A binder to this site had to reconcile two kinds of chemistry: nonpolar side chains that favor burial, and nearby charges and backbone groups that need polar partners if water is displaced. The target was a DNA-binding phage zinc finger domain-containing protein from Paracoccus, possibly one domain of it, and the binder was an 88-residue helical minibinder.

Target sequence: MPNFTAHQHPALAVGCPTCGKAPDEWCCGANGQLSRDLHRARQAEADREFVEQYGDLAAIVPAATGWLIDPHGRERD

Starting binder: SILAEKMLEIYRLAKTDPEEAARRFQELIDRLERVLDGGEDPELAGYSEQELINLIRFMKFNRWRIRERIRRLRRRAAAKKKKKKKHQ

Modelled complex:
Amino acid sequence: MPNFTAHQHPALAVGCPTCGKAPDEWCCGANGQLSRDLHRARQAEADREFVEQYGDLAAIVPAATGWLIDPHGRERD
Amino acid sequence: SILAEKMLEIYRLAKTDPEEAARRFQELIDRLERVLDGGEDPELAGYSEQELINLIRFMKFNRWRIRERIRRLRRRAAAKKKKKKKHQ
């Protein structure tokens, strides 16, 4: 299962269908240089996996030392 | 932190007004990007460059997800209209 809070960008949890990079590897453009942003198809894949795993209303929320997933989008205590 | 509180408020708003939530995330993203470009912002002075970059990445992902959710809601509404027309 992808881990959406373990990386510098949530979409790094999945591989990129555009450039073929594996999870945790940043996207590259056609010139072989790192892309400024992760490819849109990769972000779409990450969203699909996130919704499948946690639902449409879940959120990635800030915590003291990182990020957490709130599966209900509700206030945390 | 004040920024974390703003992000949580936007996440909660996305449940009832996803278009406004997307706008508010964009406003925060623009503000953080200005600081990365050399601007000054007293509320953001305590964040390192890498922390700002990571915050922007996560906010952009959440804004993208909100926009996709809006698209899904619109598709569901259109399908409902088709179904209602077939009931005549």
């Amino acid at each position: 299962m992808p881990n959406f809070t373990a990386h510098q960008h949530p979409a790094l949890a999945v591989g990129c269908p555009t450039c073929g990079k594996a999870p945790d590897e940043w996207c590259c453009g056609a010139n072989g240089q790192l892309s400024r942003d992760l490819h849109r198809a990769r972000q779409a894949e990450a969203d699909r996996e996130f919704v499948e795993q946690y639902g449409d209303l879940a959120a990635i929320v800030p915590a003291a030392t990182g990020w957490l997933i709130d599966p209900h989008g509700r206030e945390r205590d | 932190s004040i920024l974390a509180e703003k992000m949580l408020e936007i996440y909660r708003l996305a449940k009832t007004d996803p278009e406004e939530a997307a706008r508010r995330f964009q406003e925060l993203i623009d503000r953080l990007e200005r600081v990365l470009d050399g601007g000054e912002d007293p509320e953001l002075a305590g964040y390192s460059e890498q922390e700002l970059i990571n915050l922007i990445r996560f906010m952009k992902f959440n804004r993208w997800r909100i926009r996709e959710r809006i698209r899904r809601l619109r598709r569901r509404a259109a399908a409902k209209k088709k179904k209602k027309k077939k009931h005549q």

All structures and outcomes here were predicted by computer, and none was measured. Each round edited the running best, initially the starting binder, and edits were kept only if they improved on it.

## Round 1: Two arginines

R57→K + R72→K, both in the binder's third helix, underperformed the starting design in silico. R57 had hydrogen-bonded to target Q8 and rested against H9 and W26, while R72 had formed salt bridges with target D47 and D56. The variant could not be placed reliably. Lysine keeps the charge, so arginine's reach or broad hydrogen-bonding tip may have mattered at either position.

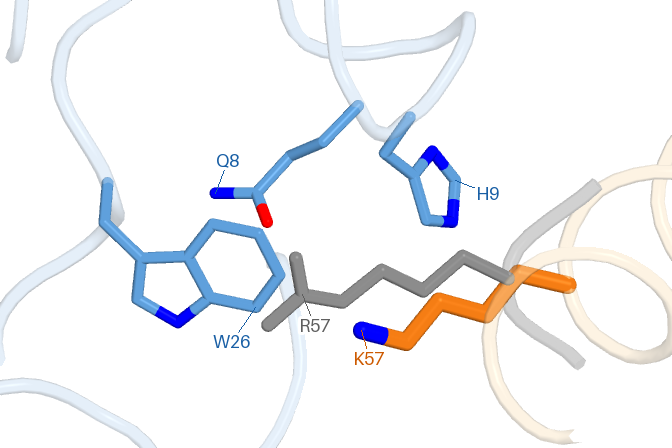
R57→K near target Q8, H9 and W26, with the old side chain gray, the new one orange and target residues blue. These views use one predicted model apiece and draw its polar contacts as dashes; the description keeps to bonds found in a majority of the models.

## Round 2: Tyrosine and arginine

Y11→H + R65→Y underperformed by a wide margin in silico. In the first helix, Y11 had covered target A59, I60 and V61 and hydrogen-bonded to the I60 backbone. In the third, R65 had paired with target D47, leaned on F50 and bonded to the A58 backbone. No dependable binding geometry emerged, plausibly in part because tyrosine cannot offset an aspartate's charge.

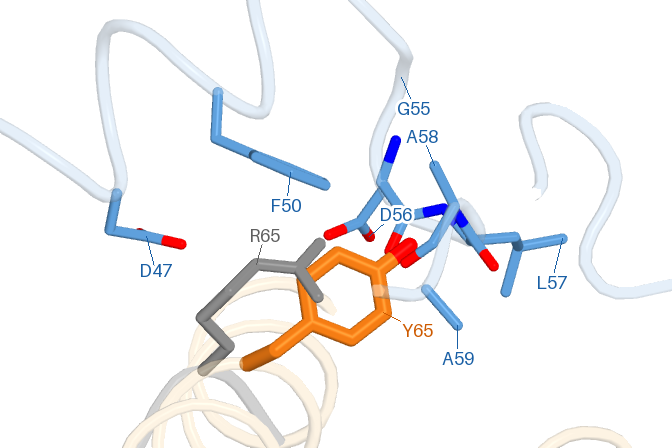
R65→Y laid onto the earlier design's pose, near target D47, F50 and G55 through A59.

## Round 3: A longer amide

With N62→Q, the design outperformed the running best in silico, and the edit was kept. Both amides hydrogen-bonded to the backbone of target I60. Elsewhere, binder R57 gained bonds to target H9 and R36, and binder F58 reached P62, while binder M7, L8 and L55 lost some packing. The extra methylene may have let the helix settle differently while preserving its backbone bond.

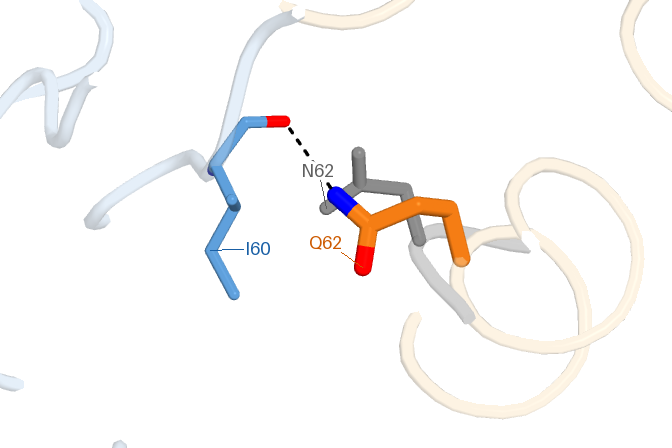
N62→Q beside target I60.

## Round 4: Two nonpolar positions

A4→I + W64→F strongly outperformed the running best in silico, and both edits were carried forward. Binder I4, like the alanine, only grazed target P62. F64 kept tryptophan's contacts with target R40, Q43 and A44 but left D47. Binder K60 gained a salt bridge to target D37, and binder F61 gained packing against P10 and A46. The smaller ring perhaps allowed closer seating, though neither edit was tested alone.

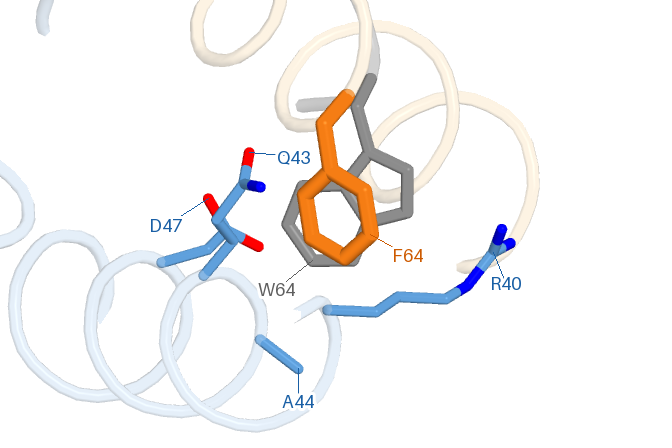
W64→F with target R40, Q43, A44 and D47.

## Round 5: Smaller side chains

The pair F61→L + R69→K underperformed in silico. Binder F61 had nestled among target H9, P10, A11, Q43 and A46, and leucine no longer reached the two alanines. K69 lost arginine's salt bridge to target D56. A less filled pocket, the missing ion pair or both could explain the decline.

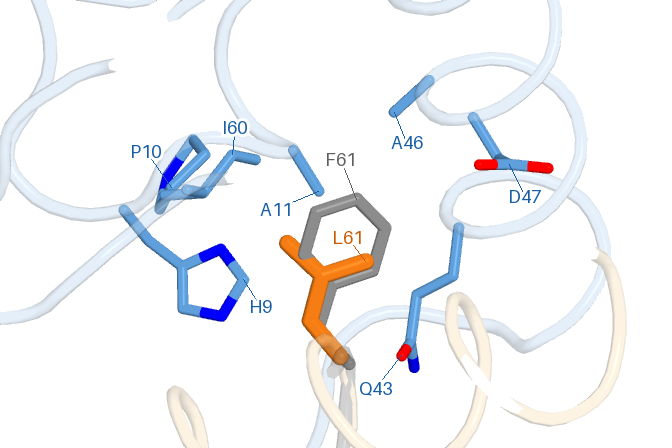
F61→L among target H9, P10, A11, Q43, A46, D47 and I60.

## Round 6: A charge reversal

R71→E performed about the same as the running best in silico and was not kept. Binder R71 had sat near the likewise positive target R40, but glutamate found no lasting partner. Removing an apparent repulsion brought no predicted benefit, perhaps because water already screened these charges.

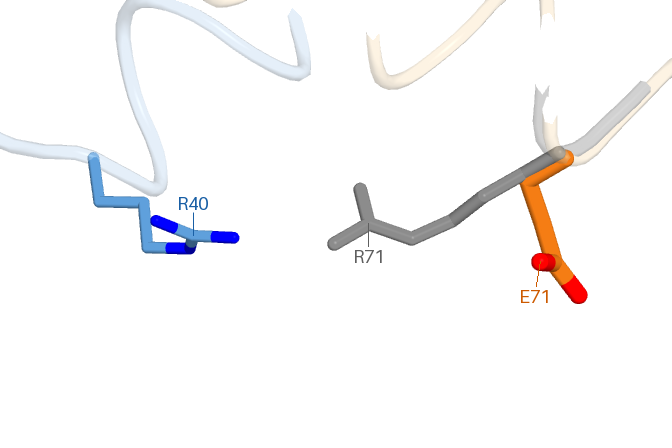
R71→E near target R40.

## Round 7: A shorter acid

In silico, E68→D underperformed badly. Binder residue 68 lay near the negative charge of target D47 both before and after, so the contacts did not explain the drop. One possibility is that aspartate, a poorer helix former than glutamate, unsettled the third helix.

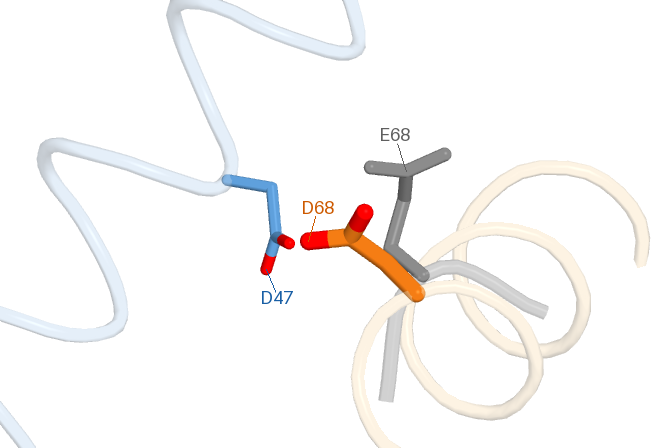
E68→D near target D47.

## Round 8: The periphery

K15→R + L55→H outperformed the running best in silico and replaced it. In the first helix, K15 had hydrogen-bonded to the backbone of target G73, whereas arginine merely brushed H72 and G73. Binder position 55, in the third helix, had no persistent target contact either way, and binder R69 lost its packing on target D56. Nothing in these contacts accounted for the gain.

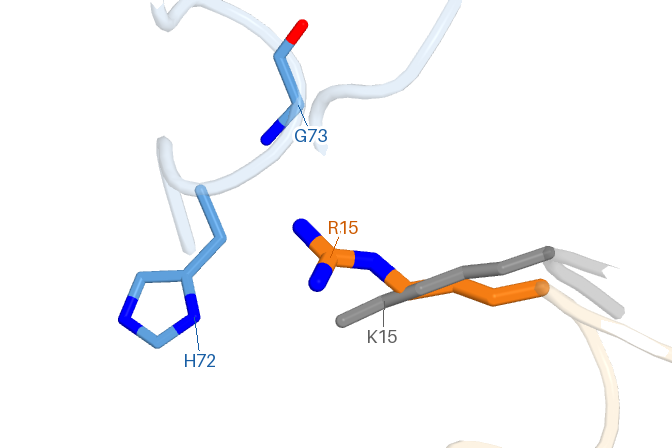
K15→R beside target H72 and G73.

## Round 9: Glutamine and tyrosine

R15→Q + F58→Y underperformed in silico. Binder Q15 restored the bond to the target G73 backbone. Binder F58 had lain against target P10, I60, P62 and W67. Tyrosine kept P10 and W67, added H9 and G66, and bonded to the Q8 backbone, but left I60 and P62. Its hydroxyl may have drawn the ring away from nonpolar packing worth more than the new bonds.

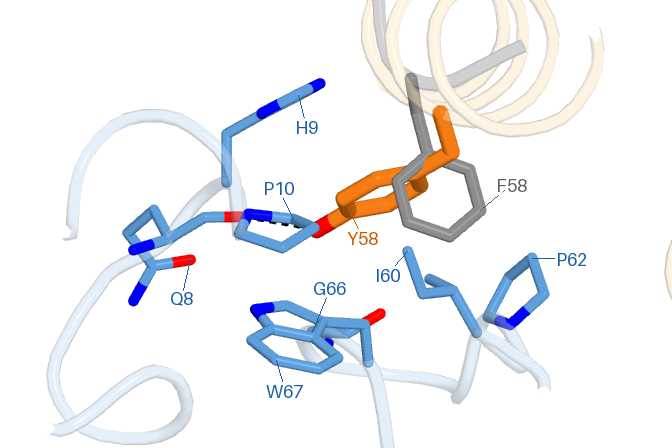
F58→Y among target Q8, H9, P10, I60, P62, G66 and W67.

## Round 10: Methionine and glutamine

The variant carrying I4→M + R57→Q underperformed in silico. Binder M4 sat more firmly on target P62 and A63 than isoleucine had. Q57 retained the backbone bond to target H9 and the contact with W26, and traded arginine's bond to the R36 backbone for bonds to D37 and L38. Losing a positive charge near target D37 may have outweighed those additions.

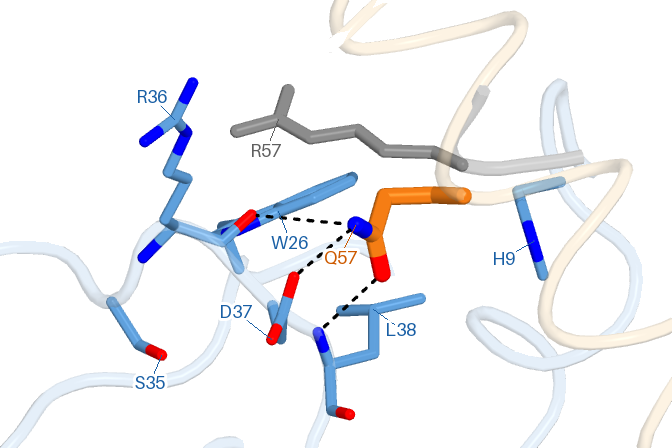
R57→Q with target H9, W26 and S35 through L38.

## Round 11: Two leucines

R57→L + R69→L also underperformed in silico. Binder L57 kept the backbone bond to target H9 and lay against W26, R36 and D37, but its side chain could not hydrogen-bond to R36. L69 moved from the edge of target D56 and L57 to R74, and binder R72 lost its salt bridge to D56. Nonpolar contact seemed a poor substitute in these polar surroundings.

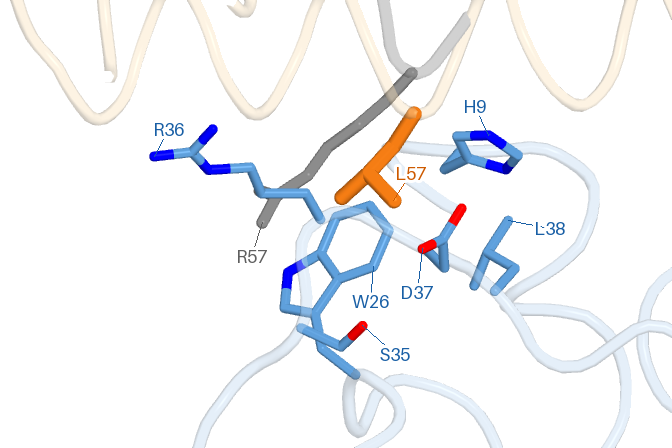
R57→L with target H9, W26 and S35 through L38.

## Round 12: Trimming the first helix

Y11→L + R15→A outperformed the running best in silico, and both edits were retained. Binder Y11 had by then been resting on target A59 and V61 and hydrogen-bonding to D70. Leucine touched I60, V61 and P62 only lightly, and A15 gave up arginine's faint contacts. Binder I4, however, now pressed against target P62, suggesting that less bulk let the helix lie better along the target strand.

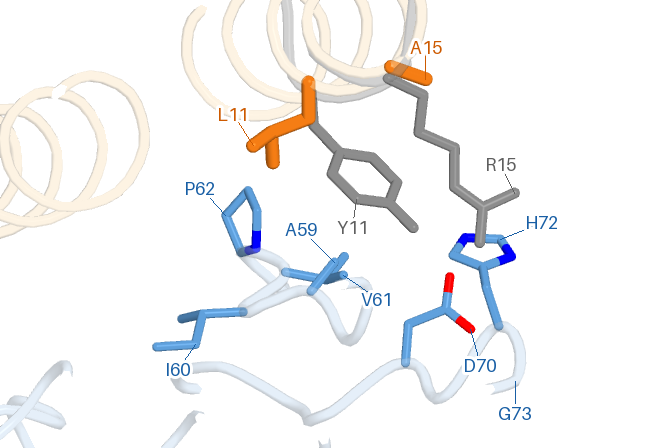
Y11→L + R15→A near target A59 through P62, D70, H72 and G73.

## Round 13: Adjacent positions

K60→R + F61→E underperformed severely in silico. Binder K60 had paired with target D37, and F61 had filled its pocket, which now included target I60. The variant had no trustworthy placement. Since arginine preserved the positive charge, putting a carboxylate into a largely nonpolar pocket was the likelier cause.

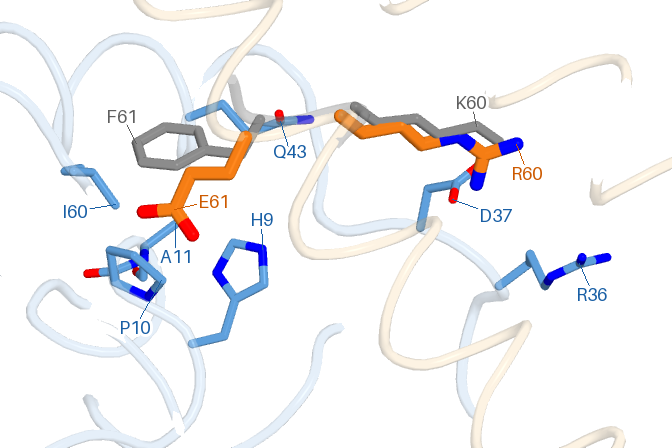
K60→R + F61→E laid onto the earlier design's pose, near target H9, P10, A11, R36, D37, Q43 and I60.

## Round 14: Two acids

For K60→E + E68→D, the result was marked underperformance in silico. Binder K60 had bridged to target D37 and E68 had sat near D47, but the variant's position on the target was uncertain. Glutamate would be expected to repel D37, yet E68→D had been very damaging alone, so the reversal's cost remained unknown.

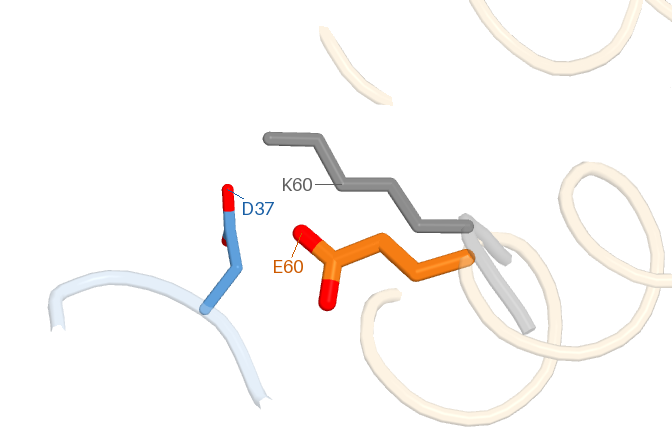
K60→E near target D37.

## Round 15: Threonine and proline

R65→T + R72→P greatly underperformed in silico. Binder T65 still touched target D47 and bonded to R74, but lost arginine's salt bridge and its packing on F50 and I60. P72 abandoned the bridges to target D47 and D56, and proline probably disturbed the helix too. A new bridge from binder R69 to D47 did not compensate.

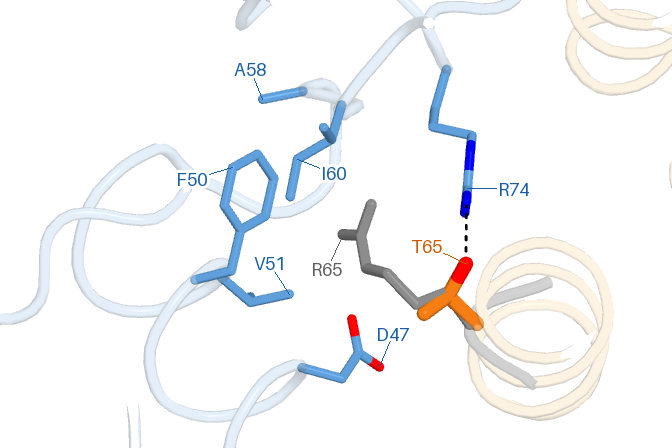
R65→T with target D47, F50, V51, A58, I60 and R74.

## Round 16: An isomer and a larger ring

I4→L + F61→W underperformed in silico. Binder L4 kept target P62 but lost A63. W61 held most of phenylalanine's contacts and added a bond to the target Q43 backbone, yet it left target I60, as did the packing from binder F58, Q62 and R65. The bulkier ring may have levered the helix away from that residue.

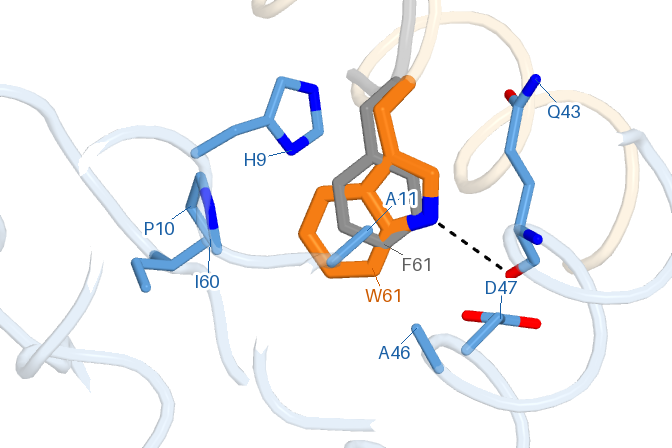
F61→W among target H9, P10, A11, Q43, A46, D47 and I60.

## Round 17: Polar groups

Adding polarity through F61→N + F64→Y made the design underperform sharply in silico. Binder Y64 kept the same target neighbors, R40, Q43 and A44. N61 touched H9 and hydrogen-bonded to Q43 but vacated the rest of the pocket, and binder F58 and Q62 lost their packing on target I60. The emptied pocket was the more plausible explanation.

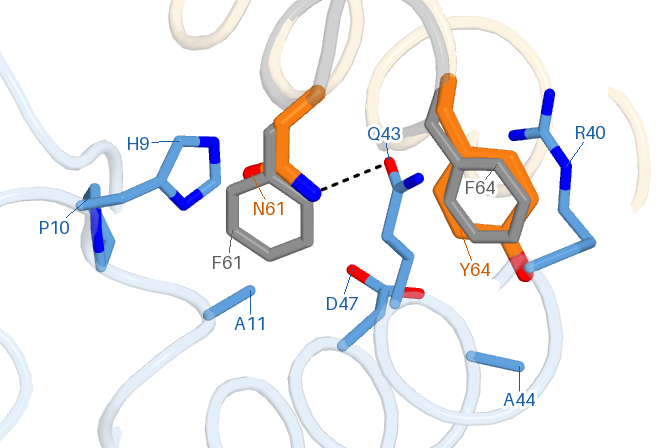
F61→N + F64→Y near target H9, P10, A11, R40, Q43, A44 and D47.

## What the predictions favored

The best design came from round 12 and carried A4→I + Y11→L + K15→A + L55→H + N62→Q + W64→F. It far outperformed the start in silico, with a confidently modelled interface.

Final binder: SILIEKMLEILRLAATDPEEAARRFQELIDRLERVLDGGEDPELAGYSEQELINHIRFMKFQRFRIRERIRRLRRRAAAKKKKKKKHQ

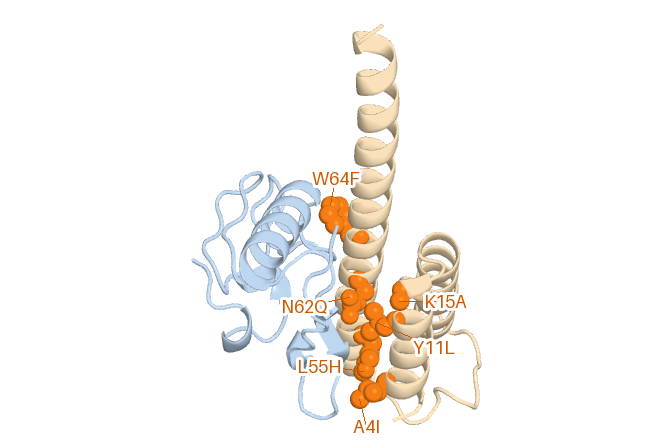
The final complex, with the target pale blue, the binder pale orange and side chains that differ from the start as orange spheres.

The predictions favored an aromatic core on the binder's third helix: F58 against target P10, I60, P62 and W67, F61 in the pocket around P10, A46 and I60, and F64 over R40, Q43 and A44. Binder Q62 supplied a hydrogen bond to the target I60 backbone and was the only gain traced to a single edit.

Around this core, the models preferred long, positive side chains: binder R57 by target W26 and the R36 backbone, K60 at D37, R65 at D47, and R72 between D47 and D56. On the first helix, nonpolar I4, M7 and L8 covered target P62, and smaller residues at binder positions 11 and 15 did well together.

The clearest edit to avoid was aspartate at binder position 68. On the weaker evidence of paired edits, the predictions also disfavored resizing F61 or making it polar, adding a hydroxyl to F58, replacing the arginines at 57, 65 and 72, and putting proline in the third helix. New hydrogen bonds did not rescue designs that gave up core packing against target I60.